# Reshaping a nanobody against a Clostridium perfringens ArsR family regulator

The nanobody covers a mixed surface on an ArsR family transcriptional regulator from Clostridium perfringens. Helices and loops contribute hydrophobic isoleucine, leucine and tyrosine side chains, interspersed with acidic residues and lysines. Every structure and outcome here is computed, and none has been confirmed by experiment.

Target sequence: MPKVICCESKDNILEIAIKDKYLSLKSLGLLFKLVNNENSITNRRKLKLETLDGDTSLASAFKELQKLGYLKVERNVIEQKGKIESFYKLGIFEI

Starting nanobody: DVQLQASGGGSVQAGGSLRLSCVASQNLDDFARLGWYRQVPGSQRERVALIREDVELYAGSVEGRFTISRDNAKNSIYLQMNNLKPEDSAVYYCRASGLDSYWGQGTQVTVSS

Predicted complex (target, then binder):
């Protein structure tokens, strides 16, 4: 399950996102939830328990955050024990 | 059609300062992102500083030393570089982007020990 990592100041991410006219309100809401879960492990199923949004709506919000440069989903192989480490990286990324 | 003209590079001793300028051929409010990037030969171009939604973002290696700014009346973007280090030596490019991305021609910064 992905761990949430902020690659920029939380305040900078949110101040930019609040002003972004291309970001839907549901995606802004998802971004806010993710930013407040820094260093926590989460996924879509766990987040769904915290909202009335359906699977399609939540998936659409994740897609939008990635498209607009607020989210990266990354996987790293941990050399010891062959485990995969996954991250939801939040920031202001190049698009 | 959009043109960016970068200037202000040069040679300086470590600890010195330089101010880079970039003049756009049109109003800076036409762009969602205004930034400075740098490239060392053999490496990828890296983001140094960005203005987005009036928020200034900096690469960790330059935070506290470099300041990005803009002057809309002059259609100009600036990078004030203080306490320069040899590692800051690179070609510096300004960028303005919205739907499309536009780059300046680059200006060389060389920092001697």
């Amino acid at each position: 399950m992905p761990k949430v990592i902020c690659c920029e100041s939380k305040d900078n991410i949110l101040e930019i996102a609040i002003k972004d006219k291309y970001l839907s309100l549901k995606s802004l809401g998802l971004l806010f939830k993710l930013v407040n879960n820094e260093n926590s492990i989460t996924n879509r199923r766990k987040l769904k328990l915290e909202t009335l949004d359906g699977d399609t709506s939540l998936a659409s919000a994740f897609k939008e955050l990635q498209k607009l440069g607020y989210l990266k989903v990354e996987r790293n192989v941990i050399e010891q024990k062959g485990k995969i480490e996954s991250f939801y990286k939040l920031g202001i990324f190049e698009i | 059609d959009v043109q960016l003209q970068a200037s202000g590079g040069g040679s300086v001793q470590a600890g010195g300062s330089l101010r880079l300028s970039c003049v756009a051929s049109q109003n800076l409010d036409d762009f969602a992102r205004l930034g400075w990037y740098r490239q060392v030969p053999g490496s990828q171009r890296e983001r140094v500083a960005l203005i987005r939604e009036d928020v200034e973002l900096y690469a960790g290696s330059v935070e506290g030393r470099f300041t990005i700014s803009r002057d809309n009346a002059k259609n100009s973007i600036y990078l004030q570089m203080n306490n320069l280090k040899p590692e800051d030596s690179a070609v510096y490019y300004c960028r303005a982007s919205g739907l499309d991305s536009y780059w300046g021609q680059g200006t060389q910064v060389t920092v001697s020990s």

Residues are numbered sequentially along each chain, without an antibody numbering scheme. At the start, the binder's CDR2 lies against target E8, N12, E15, I16, K19 and I92, and its R52 forms a salt bridge with target D20. Framework residues Y37 and R47 join R95 of CDR3 around target E94.

## 1. R33M

Predicted affinity increases with R33M in CDR1. The arginine only grazes target L68, F93 and I95, whereas methionine packs against I95, and binder R52 gains contact with target Y70. An uncharged side chain plausibly suits these hydrophobic neighbors better. The substitution is kept.

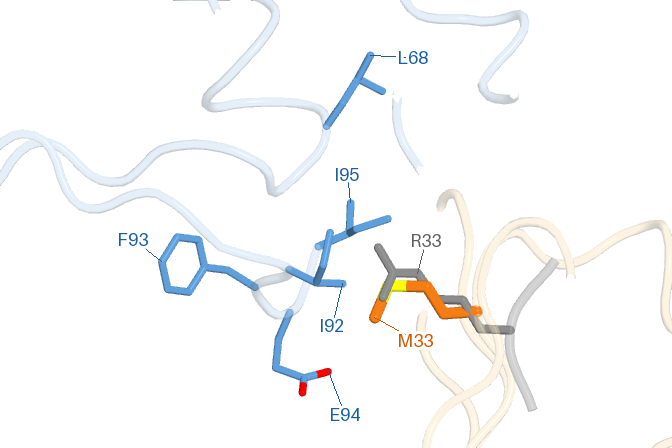
R33M beside target L68, F93 and I95, with the old side chain gray, the new one orange and target residues blue. These views use one predicted model apiece and draw its polar contacts as dashes; the text follows the consensus of the predictions, so the two can differ.

## 2. S101A

S101A in CDR3 improves predicted binding and is carried forward. Serine has no stable contact, and alanine just brushes target I95. Meanwhile, binder R95 trades its salt bridge with target E94 for a hydrogen bond to the I95 backbone. The benefit may come from that rearrangement as much as from the alanine's own contact.

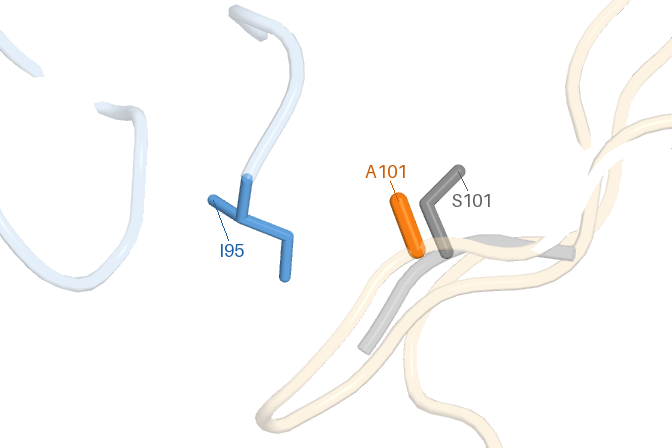
S101A next to target I95.

## 3. R52N/L99W

With R52N/L99W, predicted affinity falls sharply. Binder R52 had packed against target I16 and Y70, paired with D20, and hydrogen-bonded to Y70 and the L68 backbone. In a shifted pose, asparagine offers only a hydrogen bond to the I16 backbone and contact with K19.

In CDR3, tryptophan reaches target Y22, E64, K67 and L68, where leucine had no lasting contact. This apparently cannot compensate for the lost arginine network, and the design from step 2 stays.

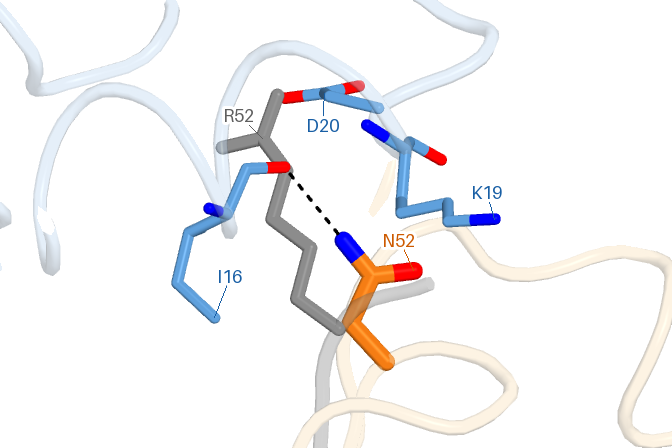
R52N near target I16, K19 and D20, with the old binder laid onto the new pose.

## 4. R52N/S97R/L99W

R52N/S97R/L99W is favored by the calculation and becomes the best design so far. It differs from step 3 only by S97R, which isolates that substitution's value in this background. Where serine barely reached target I95, R97 forms a salt bridge with D20, packs against L68 and hydrogen-bonds to its backbone. CDR3 thus seems to take over the role of R52.

The pose shifts, W99 again covers the patch around target Y22, and binder D29, D30 and A32 gain contacts with target K21, Y22 and D20, respectively. Substitutions that fail as a pair can succeed once a third restores the missing interactions.

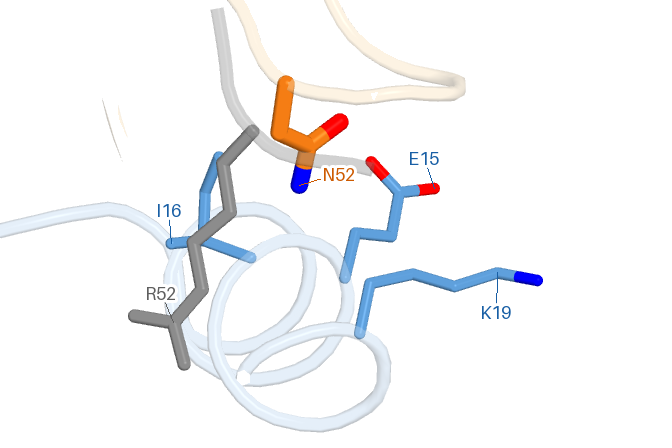
R52N near target E15, I16 and K19, with the old binder superimposed on the new pose.

## 5. D54W/R97W/W99R

Predicted binding is greatly reduced by D54W/R97W/W99R, and the set is dropped. No reliable pose emerges, so the new contacts cannot be read. The set removes salt bridges to target K19 and D20 along with the W99 packing, and any of these losses could contribute.

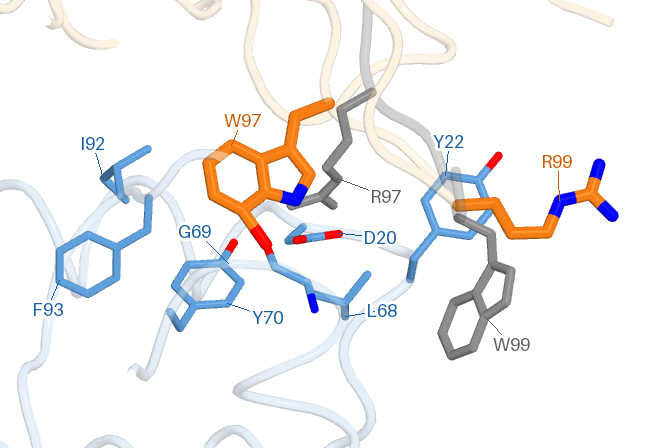
R97W and W99R with target D20, Y22, L68 and Y70.

## 6. D54E

D54E in CDR2 leaves predicted binding essentially unchanged. Aspartate packs against target K19 and forms a salt bridge with it, while the longer glutamate makes no persistent contact. That ion pair therefore seems to contribute little. D54 stays.

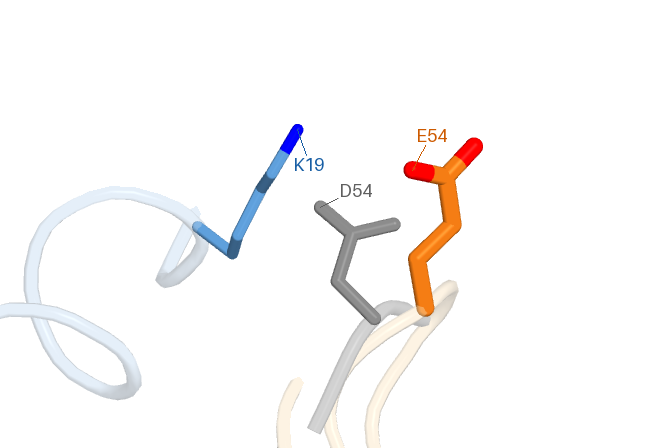
D54E beside target K19.

## 7. D30Q

Predicted affinity holds about level with D30Q in CDR1. Both residues hydrogen-bond to target Y22 through their own backbone, which probably explains why the side chain matters little. The substitution is not retained.

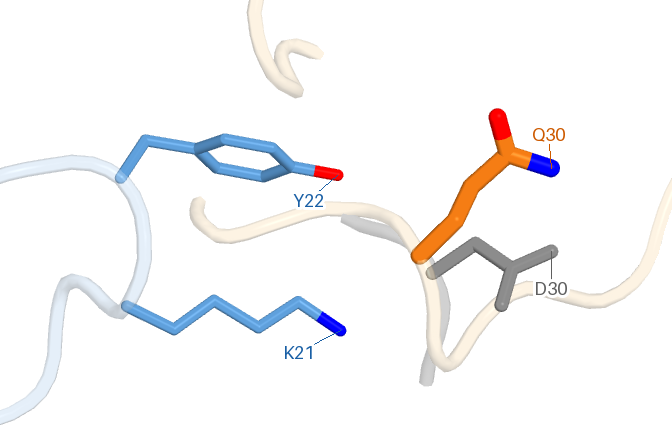
D30Q near target K21 and Y22.

## 8. A32S/N52I/W99L

The calculation shows no clear preference for A32S/N52I/W99L. Serine adds a hydrogen bond to target D20, and isoleucine packs against I16, K19 and D20. Leucine keeps contact with target Y22 and makes a backbone hydrogen bond to K67, but gives up the tryptophan's broader packing. Gains and losses may cancel, and the design from step 4 stands.

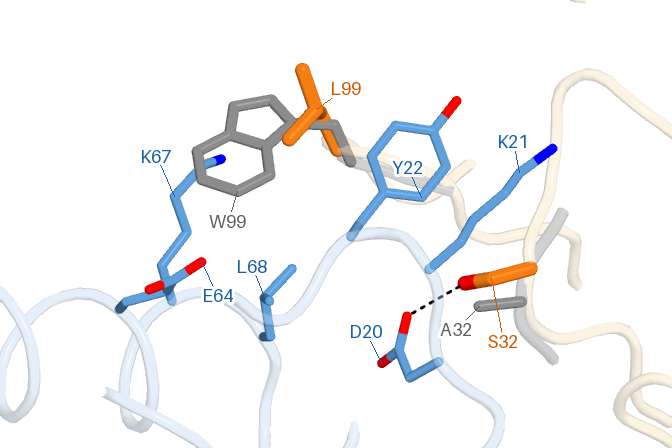
W99L and A32S with target D20, Y22, K67 and L68.

## 9. L50D/D100E

Predicted affinity decreases with L50D/D100E, so neither is kept. Glutamate at binder position 100 preserves the salt bridge to target K67, but aspartate at 50 loses the leucine's packing against I92. Binder Y37 and R47 also lose polar bonds to target E94. Placing a charge near hydrophobic I92 is the likelier cause, though it is not tested alone.

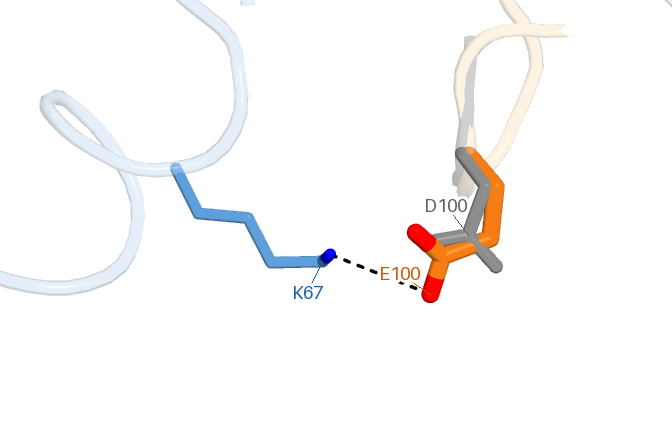
D100E beside target K67.

## 10. M33Y/R95K

Predicted affinity rises with M33Y/R95K, giving a new best design so far. Tyrosine packs against target I16 and I92, as methionine does in this pose. Lysine only skims target F93, E94 and I95, whereas arginine had rested on E94.

Elsewhere, binder N52 gains a hydrogen bond to the target E15 backbone, and E53 and R97 gain packing, while R47 loses its salt bridge to target E94. The aromatic ring may fill the hydrophobic site better, but the two substitutions share the credit.

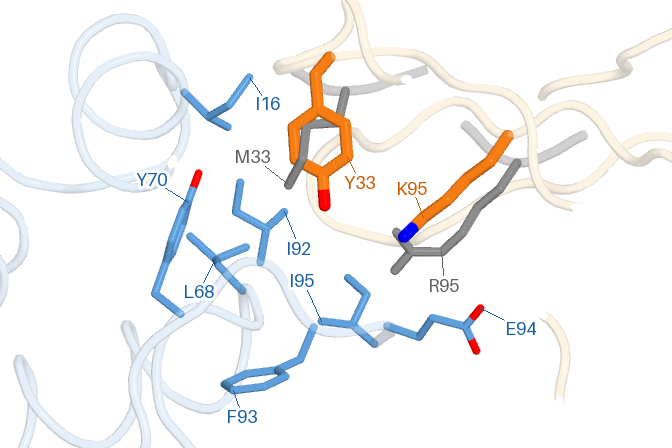
M33Y and R95K with target I16, I92, F93 and E94.

## 11. V55H

V55H in CDR2 has little effect on predicted binding and is not adopted. Histidine keeps the valine's contact with target E15, adds I16 and hydrogen-bonds to N12. Binder E53 and A101 lose their packing, however, which may offset these gains.

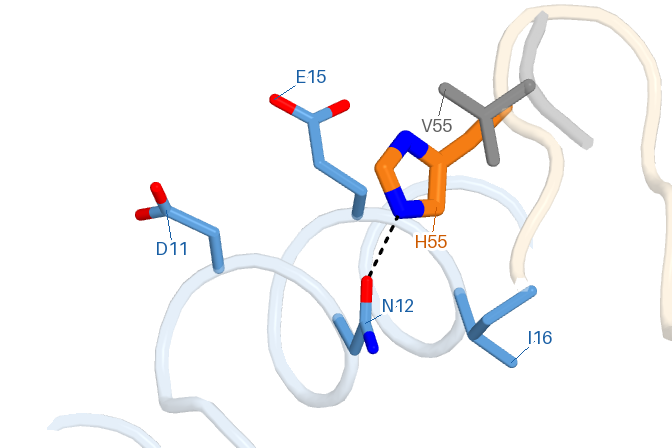
V55H near target N12, E15 and I16.

## 12. N52K/K95Y/R97K

N52K/K95Y/R97K is strongly disfavored by the calculation and is discarded. Binder K97 retains the arginine's contacts, Y95 packs against target E94, and K52 exchanges the hydrogen bond to the E15 backbone for contact with K19. These contacts do not readily explain so large a drop. Repulsion between K52 and target K19, or poorer bonding geometry at 97, could contribute.

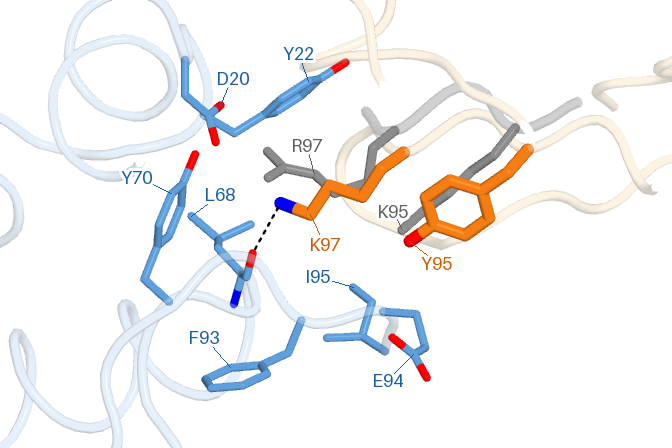
R97K and K95Y with target D20, L68, E94 and I95.

## 13. Y33R/W99L/D100G

Predicted affinity falls steeply with Y33R/W99L/D100G. Arginine keeps the tyrosine's packing and adds bonds to target D20 and Y70. CDR3, however, loses much of its hold: L99 touches only target Y22, glycine cannot pair with K67, and R97 loses its hydrogen bond to the L68 backbone. Either region could be responsible, and the design from step 10 remains.

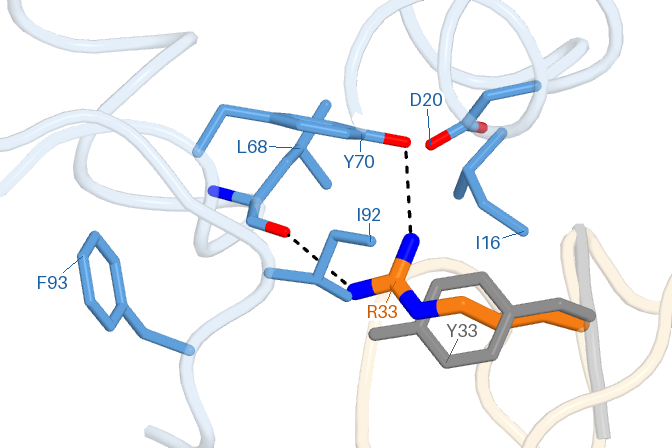
Y33R among target I16, D20, Y70 and I92.

## 14. N52D/L57Y/W99V

N52D/L57Y/W99V greatly reduces predicted binding and is set aside. The complex cannot be modelled with confidence. Previously, N52 bonded to the target E15 backbone, L57 lay against N12 and I16, and W99 covered Y22, K67 and L68. An acid near E15, added bulk at 57 and a smaller residue at 99 are all plausible liabilities.

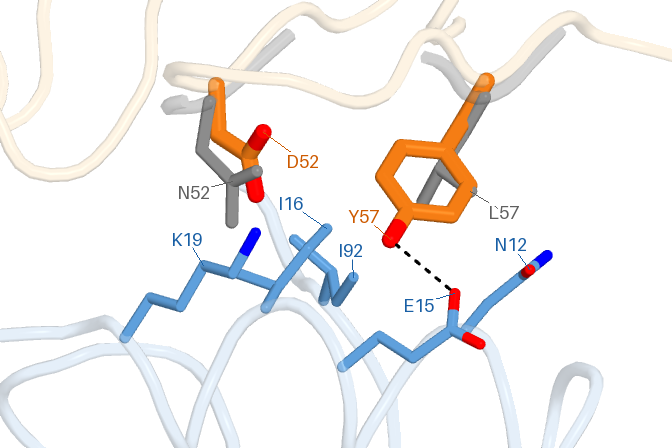
L57Y and N52D with target N12, E15, I16 and K19.

## 15. Y33R/L57M

A large decrease in predicted affinity follows Y33R/L57M, and the pair is not kept. Methionine preserves the leucine's contacts. Arginine leaves target I16 and bonds to D20, Y70 and the L68 backbone, while binder L50, N52 and E53 lose contacts.

Because R97 already engages D20 and L68, a second arginine may crowd that site with positive charge. This reading also fits step 13, though neither step isolates Y33R.

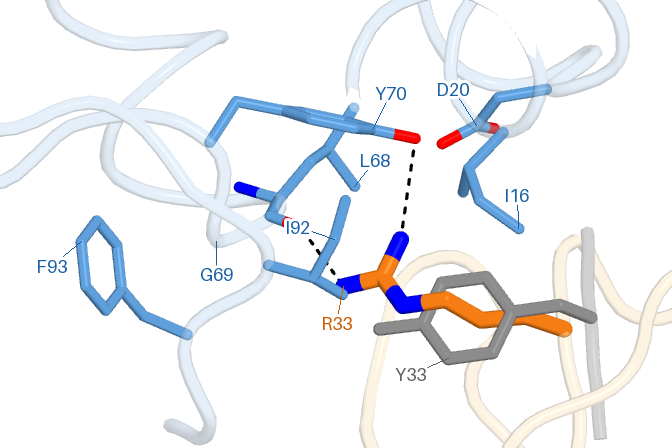
Y33R with target I16, D20, L68 and Y70.

## 16. L50Y

Predicted binding is reduced by L50Y in CDR2, so leucine stays. Tyrosine retains contact with target I92, adds I16 and hydrogen-bonds to E8, and binder R47 regains its salt bridge with target E94. The contacts do not explain the decline, although the larger ring may be hard to accommodate.

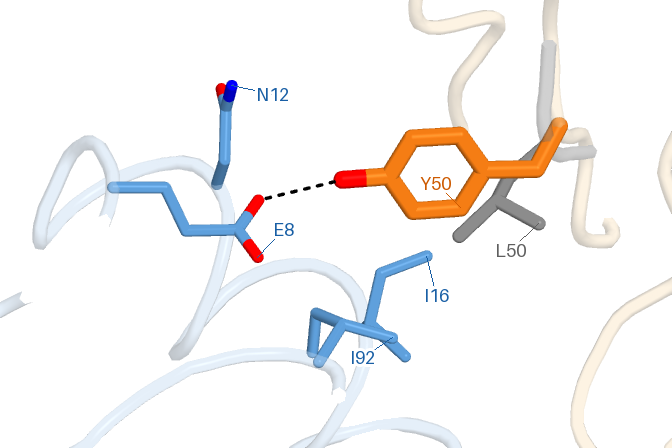
L50Y near target E8, I16 and I92.

## What this target wants from a binder

The best design overall comes from step 10 and carries R33Y/R52N/R95K/S97R/L99W/S101A relative to the start. Its predicted affinity is far higher, and its interface is modelled with confidence.

Final nanobody: DVQLQASGGGSVQAGGSLRLSCVASQNLDDFAYLGWYRQVPGSQRERVALINEDVELYAGSVEGRFTISRDNAKNSIYLQMNNLKPEDSAVYYCKARGWDAYWGQGTQVTVSS

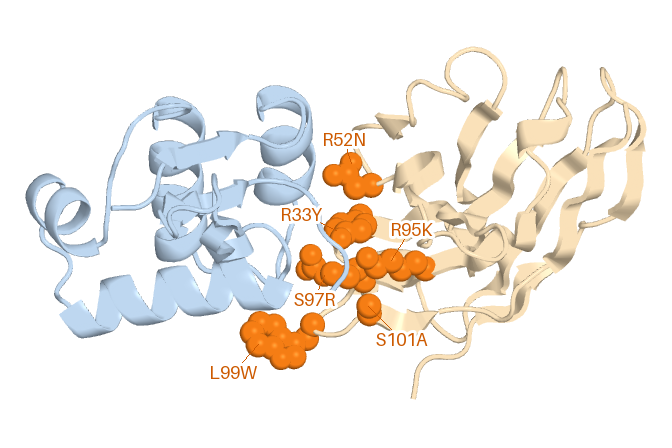
The final complex, with the target pale blue, the binder pale orange and side chains that differ from the start as orange spheres.

The predictions favor a single arginine engaging target D20 and the L68 backbone, supplied here by binder position 97. Beside it, tryptophan at 99 covers target Y22, K67 and L68, although leucine is tolerated in one combination, and an acid at 100 pairs with K67. Near target I16, I92 and I95, they favor uncharged packing from binder Y33, L50 and A101. Binder positions 30, 54 and 55 tolerate the substitutions tested singly.

The calculation disfavors removing the D20 partner without replacement, as well as designs with arginine at 33, aspartate or tyrosine at 50, or lysine or aspartate at 52, though much of this evidence comes from combined substitutions. Additional hydrogen bonds and salt bridges do not by themselves ensure higher predicted affinity.